Reading a nanobody interface on the protease Prp

Target, the ribosomal processing cysteine protease Prp from a Bacillota bacterium: MTKIRLFFNGNDIIGFSAEGHTGFADRGEDIVCAAISVLTQTAVIGLQQELGLKVDVEIKDGLLQCRLPVQVDDRLWQQSQVILRVMYAGLRAILQEYGKQYLDIEEVEQCG
Starting binder, a nanobody: QVQLVESGGGLVQAGGSLRLSCAASGFTFVIIDMGWYRQAPGKEREFVAAITSTGDDTYYADSVKGRFTISRDNAKNTVYLQMNSLKPEDTAVYYCAVNNSSGSTGDQKPAYWGQGTQVTVSS

This is the structural model for those sequences.
Amino acid sequence: MTKIRLFFNGNDIIGFSAEGHTGFADRGEDIVCAAISVLTQTAVIGLQQELGLKVDVEIKDGLLQCRLPVQVDDRLWQQSQVILRVMYAGLRAILQEYGKQYLDIEEVEQCG
Amino acid sequence: QVQLVESGGGLVQAGGSLRLSCAASGFTFVIIDMGWYRQAPGKEREFVAAITSTGDDTYYADSVKGRFTISRDNAKNTVYLQMNSLKPEDTAVYYCAVNNSSGSTGDQKPAYWGQGTQVTVSS
Repeated sequence: MTKIRLFFNGNDIIGFSAEGHTGFADRGEDIVCAAISVLTQTAVIGLQQELGLKVDVEIKDGLLQCRLPVQVDDRLWQQSQVILRVMYAGLRAILQEYGKQYLDIEEVEQCG
Repeated sequence: QVQLVESGGGLVQAGGSLRLSCAASGFTFVIIDMGWYRQAPGKEREFVAAITSTGDDTYYADSVKGRFTISRDNAKNTVYLQMNSLKPEDTAVYYCAVNNSSGSTGDQKPAYWGQGTQVTVSS
């Protein structure tokens, strides 16, 4: 089961984390983990390579965390929101199709 | 499983050059910032250089600035450290590391390091 946390400041997504290891080793679970990994990592690639943003990326055992930089012009900021909301929409589609045994999504409000 | 394997160390005379390589595997290399650290005998491990995931920005400790160059080849999942104008004080074990904080050398604590490669600079 993968736990996704989306970090919000108001209506804006300012980062996310993907954490977890599967409690299952069956074929269906492997496909869902691959889909989640592609969605999250593709979002980071888009932010870095298509937008040129200096995002803060951290990895450790079972964790990927990404945070947007604090000083971004309005146009790039809006483009980053499109990328992150597409990722979020894909994750919600996975959750709806496969259920909470594979994916849990939490929205976390960040002050500041 | 994250693996970082350094190579290219050795014995070199002062004023000489070496190029270190770090082969990375077990993670998505192209989204991760990378760095080099070193540890001299009896001293704490210290920051040497860092490079952003895209390679667009590089950072150096003051003691190596102008002499060392960090680079990366994202097609080969490899990080390099070109060391020129080597001094005896550069003698250390050099470690490749995953750099978990973008743009900062003082607040970084790498999550993963390699086994290291010995660099010895003789006078």

Both chains are numbered sequentially from their first residue, so the nanobody numbers follow no antibody scheme. Every structure and every verdict here is a prediction model's opinion of the interface; nothing has been measured at the bench.

The site combines a target helix (Q41, V44, I45, Q48), a strand (E58, I59) and nearby loops (K54, D61). In the starting model, binder T28 hydrogen-bonds to target Q41, while binder I31 packs on V44 and I45 and its backbone hydrogen-bonds to Q48. Binder I32, V98 and Y112 pack on I59. Binder N100 packs on E58 and its side chain hydrogen-bonds to the backbone of I59. In CDR2, binder S53 hydrogen-bonds to Q48 and binder D57 forms a salt bridge with K54.

1. Problem: The first mutant carries T28→I/N100→Y, one change in CDR1 and one in CDR3. Do a greasier and a larger side chain suit these places? Solution: The modelled interface deteriorates, and the start remains the best design so far. T28 gives up a hydrogen bond to target Q41, and N100 gives up its packing on E58 and its bond to the I59 backbone. The model offers no placement it trusts, so new contacts cannot be read. Isoleucine cannot replace the lost side-chain hydrogen bond, which may contribute, but the two changes are not separated.

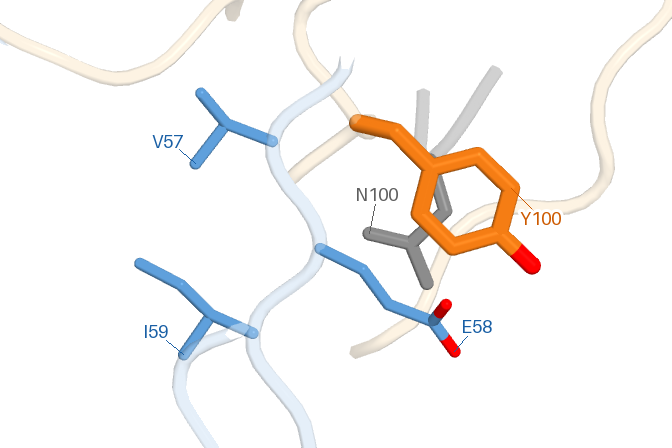
Close-up of N100→Y, with the old side chain gray, the new one orange and target residues V57, E58 and I59 blue. Throughout, dashed lines are the polar contacts of just the one model drawn; the text follows the consensus of the predictions, so the two can differ.

2. Problem: I32→F/S101→N puts an aromatic ring in CDR1 and a larger polar residue in CDR3. What happens? Solution: The modelled interface improves, and both changes are carried forward. I32 packs on target I59 alone; F32 reaches V57 as well. S101 only grazes D56, whereas N101 forms a backbone-to-backbone hydrogen bond with V57. Binder V98 loses its packing on I59. The larger nonpolar ring probably covers more of this greasy strand, though the pair shares the credit.

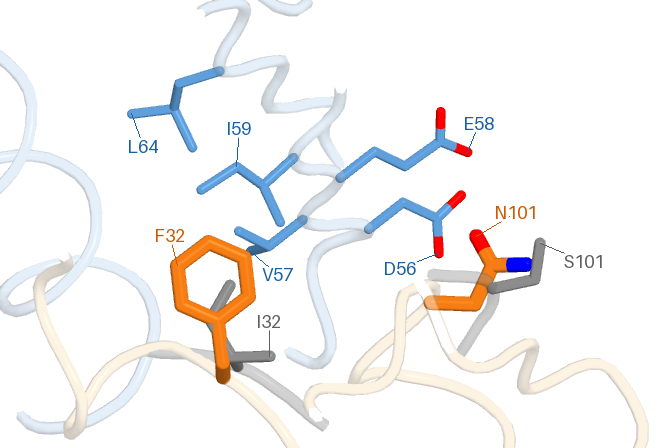
Close-up of I32→F and S101→N beside target residues D56, V57, E58, I59 and L64.

3. Problem: Now T28→V/I31→F alters two CDR1 positions that face the helix. Can valine and phenylalanine serve there? Solution: The modelled interface deteriorates sharply, and neither change is kept. In the best design so far, T28 hydrogen-bonds to and packs on target Q41; I31 packs on V44, I45 and V57, with a backbone hydrogen bond to Q48. The mutant yields no reliable pose. Phenylalanine is bulkier than isoleucine and may not fit the same space, but valine at 28 also removes a polar group.

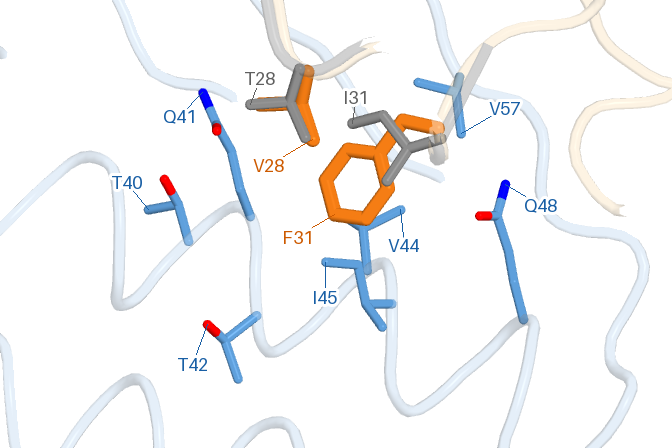
Close-up of T28→V and I31→F, with the variant laid onto the earlier design's pose, near target residues T40, Q41, T42, V44, I45, Q48 and V57.

4. Problem: F32→L/Y112→F trims a ring to a branched chain in CDR1 and removes a hydroxyl in CDR3. Does the site notice? Solution: It does: the modelled interface deteriorates, and the best design so far stands. L32 still packs on target I59 but trades V57 for F24. F112 keeps its packing on I59 and loses the hydrogen bond to the D61 backbone. That loss fits the missing hydroxyl, although the share owed to each change is unknown.

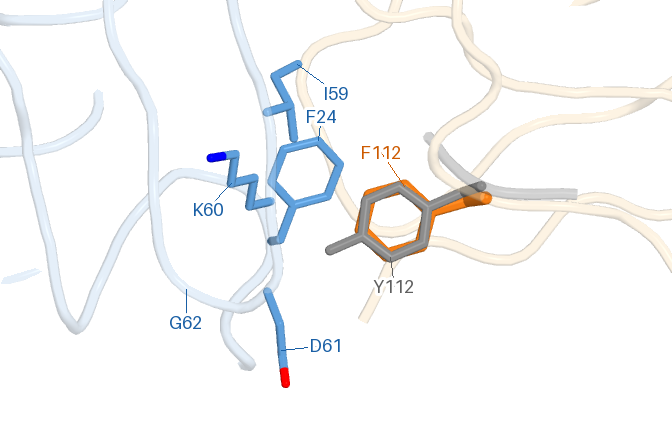
Close-up of Y112→F near target residues F24, I59, K60, D61 and G62.

5. Problem: S53→A/G103→Y removes a hydroxyl from CDR2 and gives a bare CDR3 glycine a large aromatic side chain. Better or worse? Solution: The modelled interface improves, and both changes join the best design so far. Position 53 only brushes target Q48, before and after. G103 makes slight contact with K54, V55 and D56; Y103 packs on K54, and its backbone hydrogen-bonds to D56. The N101 backbone bond to V57 disappears. An aromatic ring beside a positively charged lysine is a plausible source of the gain, but the pair is not tested apart.

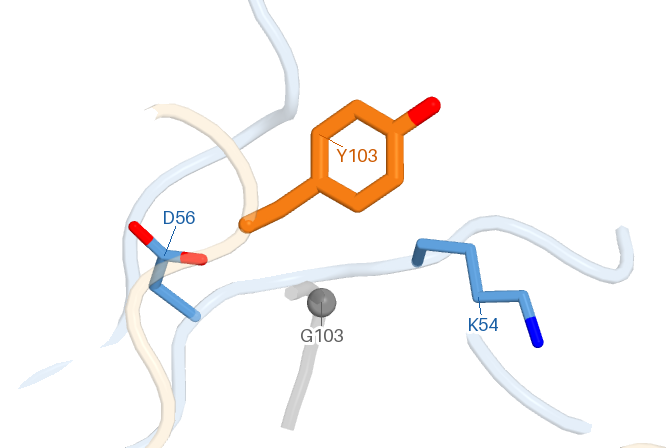
Close-up of G103→Y near target residues K54 and D56, with the old binder laid onto the new pose.

6. Problem: In I31→V/F32→N, one CDR1 residue loses a little bulk and its neighbor turns polar. How much does that matter? Solution: A great deal, as the modelled interface deteriorates sharply and both changes are dropped. I31 had packed on target V44, I45 and V57, and F32 on V57, I59 and L64. No dependable pose replaces them. Polar asparagine is a poor match for the nonpolar residues around F32, which probably hurts, with valine's part unresolved.

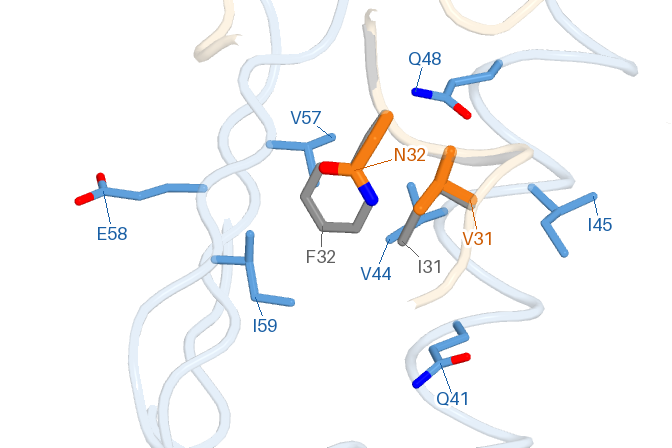
Close-up of I31→V and F32→N, with the variant laid onto the earlier design's pose, near target residues Q41, V44, I45, Q48, V57, E58 and I59.

7. Problem: F32→A/Y112→E shrinks the CDR1 ring to a methyl and places an acid in CDR3. Can the interface absorb this? Solution: Not in the model: the interface deteriorates, and the best design so far is unchanged. A32 merely grazes target I59, losing the packing on V57 and L64. Y112 had packed on I59 and hydrogen-bonded to D61; E112 makes only light contact with K60 and D61. New contacts from binder V2 to D61 and I31 to I59 do not compensate. Negative charge near acidic D61 is probably unwelcome, alongside the lost ring at 32.

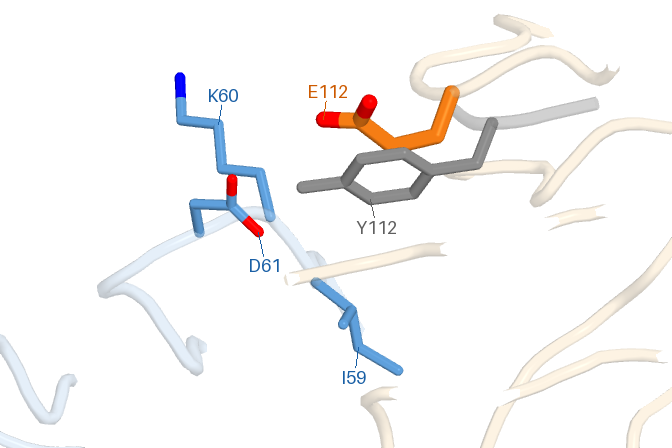
Close-up of Y112→E near target residues I59, K60 and D61.

8. Problem: V30→K/I31→V adds a positive charge to CDR1 and shortens the next residue. What does the helix make of it? Solution: The modelled interface deteriorates sharply, so neither change is retained. K30 still packs on target I45, as V30 does. V31 keeps its backbone hydrogen bond to Q48 and its packing on V44 but loses I45 and V57. Binder F32 gains packing on E58, and N101 regains its backbone bond to V57. Valine's smaller side chain may explain the thinner packing; the contacts alone do not account for so large a drop.

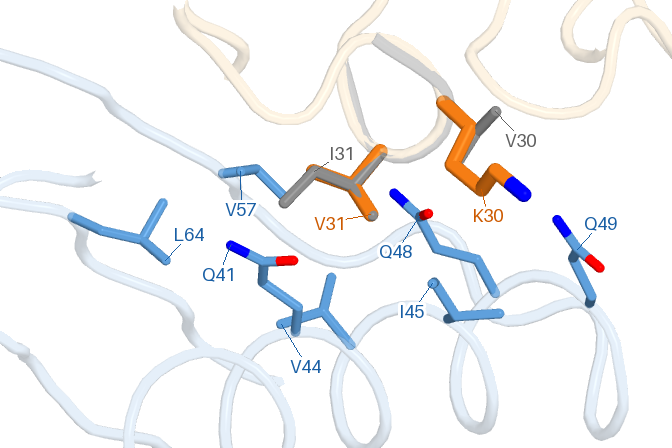
Close-up of V30→K and I31→V near target residues Q41, V44, I45, Q48, Q49, V57 and L64.

9. Problem: G26→P/F32→L stiffens the start of CDR1 and swaps the ring for leucine. Is either tolerated? Solution: Together they are not, and the modelled interface deteriorates. Position 26 has no steady target contact in either model. L32 keeps target I59 but drops V57 and L64, while binder T28 loses its hydrogen bond to Q41 and F27 begins packing there. Leucine's smaller surface fits the reduced packing, though proline could also disturb the loop. The best design so far keeps glycine and phenylalanine.

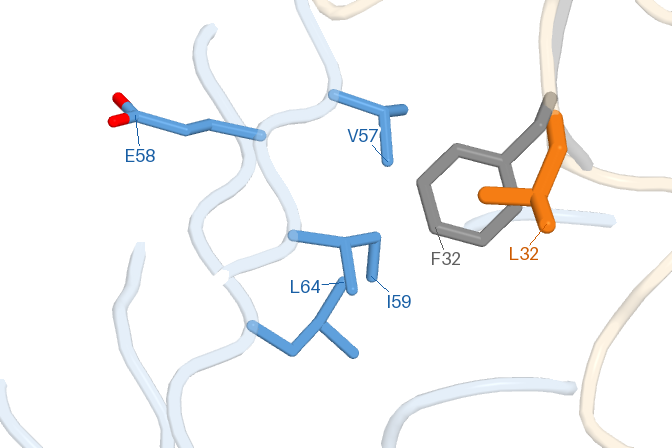
Close-up of F32→L near target residues V57, E58, I59 and L64.

10. Problem: I31→Q/V98→Y makes a buried-looking CDR1 residue polar and enlarges one in CDR3. Does the pose hold? Solution: No trustworthy pose emerges, and the modelled interface deteriorates sharply. I31 had packed on target V44, I45 and V57; V98 had only touched I59 lightly. Glutamine's polar end is likely a poor partner for those nonpolar residues, but tyrosine may share the blame. Both changes are discarded.

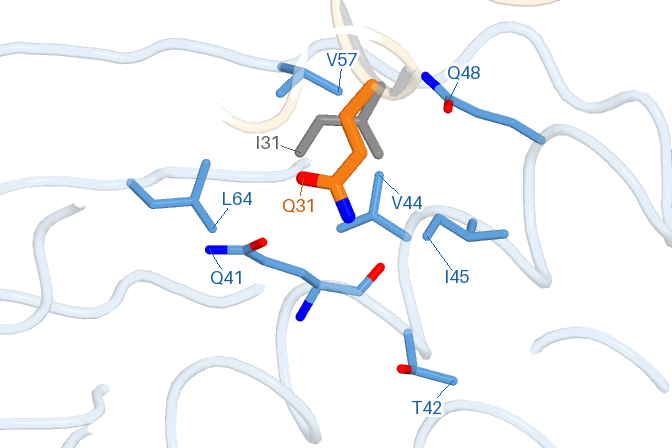
Close-up of I31→Q, with the variant laid onto the earlier design's pose, near target residues Q41, T42, V44, I45, Q48, V57 and L64.

11. Problem: G26→Y stands alone, placing a large ring at the edge of CDR1. Does it find a partner? Solution: The modelled interface holds level, neither gaining nor losing appreciably, and the best design so far retains G26. Neither glycine nor tyrosine makes steady contact with the target, which is consistent with the flat result.

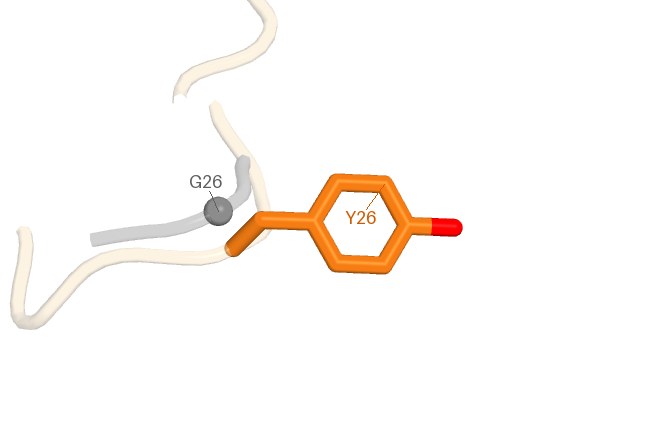
Close-up of G26→Y, where no target residue is close enough to be drawn.

12. Problem: N99→L/S102→F brings two nonpolar side chains into a polar stretch of CDR3. Help or hindrance? Solution: The modelled interface improves, and both changes are carried forward. L99 loses a faint touch on target V57. S102 only grazes D56, whereas F102 packs on E58. Nearby, binder N101 recovers its backbone bond to V57, and S104 gains a hydrogen bond to D56. The larger F102 probably adds contact area, but the effect of L99 is not isolated.

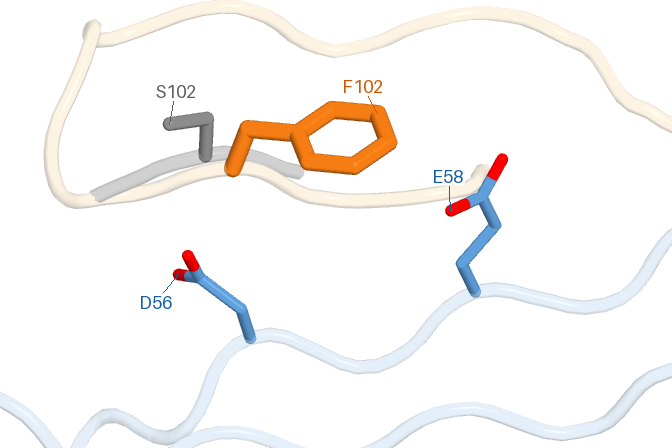
Close-up of S102→F near target residues D56 and E58.

13. Problem: N101→L/S104→A strips polar groups from two CDR3 residues. Are those groups needed? Solution: The predictions suggest so: the modelled interface deteriorates sharply, and the changes are rejected. The N101 side chain had hydrogen-bonded to the backbone of target V57, and S104 to D56. Leucine and alanine side chains cannot form such bonds, a likely reason for the lack of a credible pose, although the two losses come together.

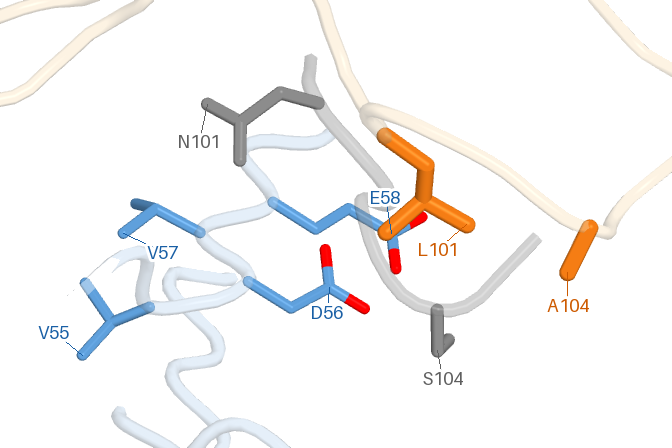
Close-up of N101→L and S104→A near target residues V55, D56, V57 and E58.

14. Problem: T52→S, a single change, removes one methyl group from CDR2. Can so little matter? Solution: The modelled interface improves, and S52 enters the best design so far. T52 had only a slight touch on target K54, and S52 has no steady contact. Elsewhere, binder I31 adds Q41, F32 regains L64 and N100 adds I59, while F102 loses E58 and Y103 loses V55. These mixed shifts do not clearly explain the gain.

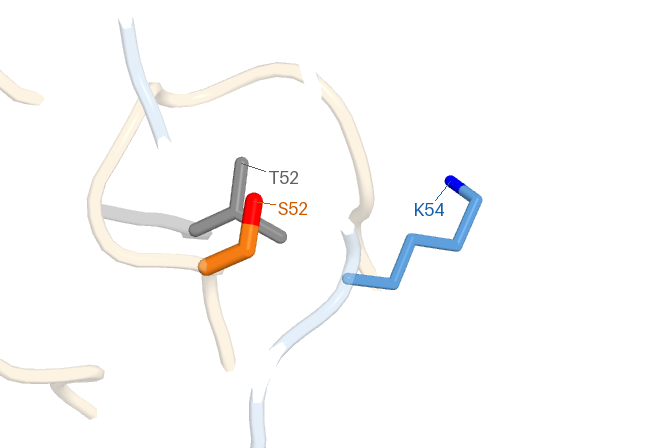
Close-up of T52→S near target residue K54.

15. Problem: S104→D, again alone, exchanges a small neutral CDR3 residue for an acid. Will it still pair with the target? Solution: The modelled interface deteriorates sharply, and S104 stays. Serine hydrogen-bonds to target D56 through both backbone and side chain; the mutant has no pose worth reading. Two negative charges close together should repel, a likely reason here.

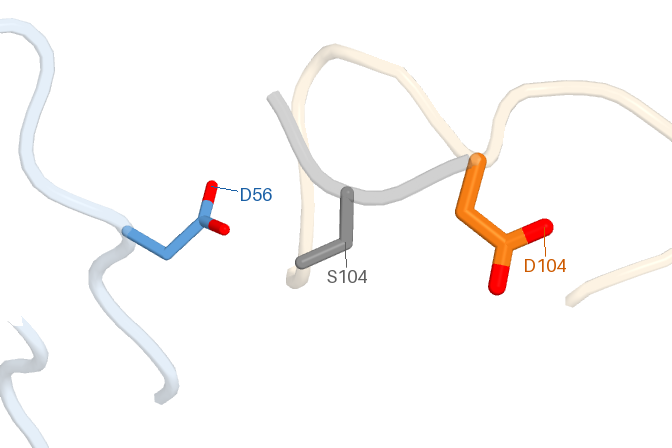
Close-up of S104→D, with the variant laid onto the earlier design's pose, near target residue D56.

16. Problem: I31→A/Y103→W cuts back a CDR1 side chain and enlarges a CDR3 ring. Does one offset the other? Solution: Apparently not, since the modelled interface deteriorates sharply and both changes are refused. I31 had packed on target Q41, V44 and I45, and Y103 on K54, each with a backbone hydrogen bond, to Q48 and D56 respectively. No convincing pose follows. Alanine offers far less nonpolar surface, a probable factor; tryptophan's own effect stays unknown.

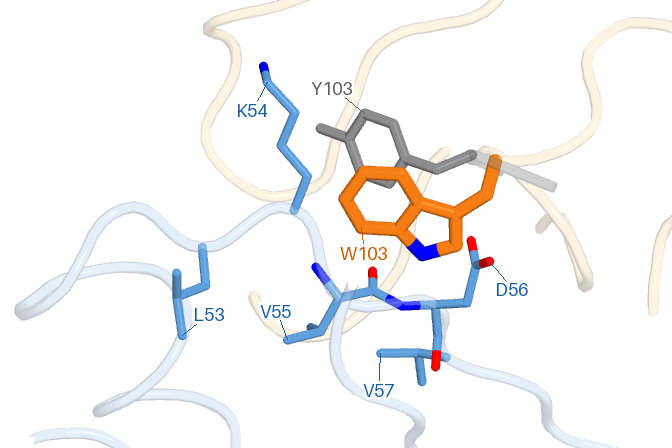
Close-up of Y103→W, with the variant laid onto the earlier design's pose, near target residues L53, K54, V55, D56 and V57.

17. Problem: T28→Y/S104→A enlarges a polar CDR1 residue and removes a CDR3 hydroxyl. Is the exchange worthwhile? Solution: The modelled interface deteriorates sharply, and the best design so far stands. T28 had hydrogen-bonded to and packed on target Q41, and S104 had bonded to D56; the model finds no firm replacement pose. Alanine cannot supply the serine side chain's hydrogen bond, which probably contributes, while tyrosine's effect cannot be separated.

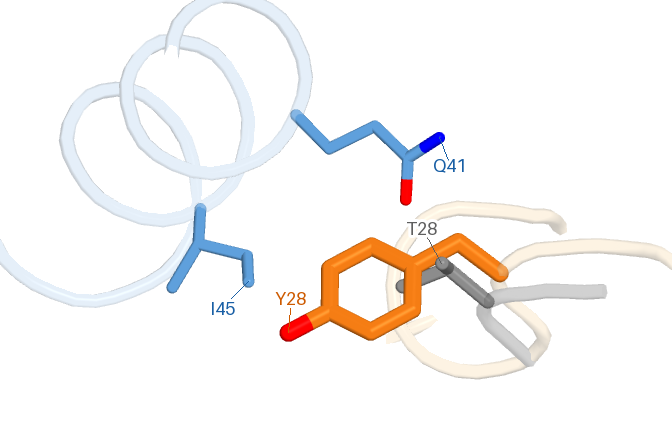
Close-up of T28→Y near target residues Q41 and I45.

The overall best is the design from mutant 14. It carries I32→F, S101→N, S53→A, G103→Y, N99→L, S102→F and T52→S, and its modelled interface is far better than the start's, with moderate confidence.

Final binder: QVQLVESGGGLVQAGGSLRLSCAASGFTFVIFDMGWYRQAPGKEREFVAAISATGDDTYYADSVKGRFTISRDNAKNTVYLQMNSLKPEDTAVYYCAVLNNFYSTGDQKPAYWGQGTQVTVSS

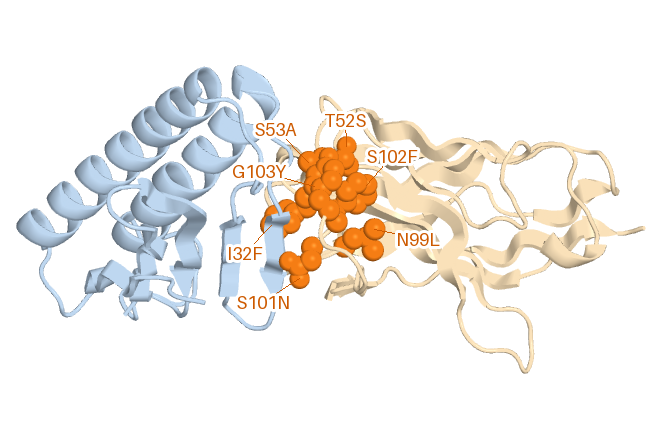
The whole final complex, with the target pale blue, the binder pale orange and the side chains that differ from the start shown as orange spheres.

What this target wants from a binder

Toward the helix, the predictions favor isoleucine at binder 31, packing on target Q41, V44 and I45. Valine, alanine, glutamine and phenylalanine all fare far worse there, though always alongside another change. Threonine at 28, bonded to Q41, also outlasts isoleucine, valine and tyrosine, with the same caution.

Toward the strand, they favor a large aromatic residue at binder 32, against V57, I59 and L64. Leucine, alanine and asparagine all appear in losing pairs. Y112 packs on I59, and neither losing the hydroxyl nor adding an acid looks promising.

In CDR3, they favor polar side chains at N100 and N101, tyrosine at 103 beside K54, and a small hydroxyl residue at 104 beside D56. The case against an acid at 104 is the cleanest, because that change was tried alone. Phenylalanine at 102 arrives in a winning pair, but its packing on E58 does not persist.

In CDR2, serine at 52 is favored on its own, for reasons the contacts leave open. Binder D57 keeps its salt bridge with K54 and was never varied. Above all, the predictions advise against placing negative charge near D56 or D61, or polar groups against the nonpolar patches.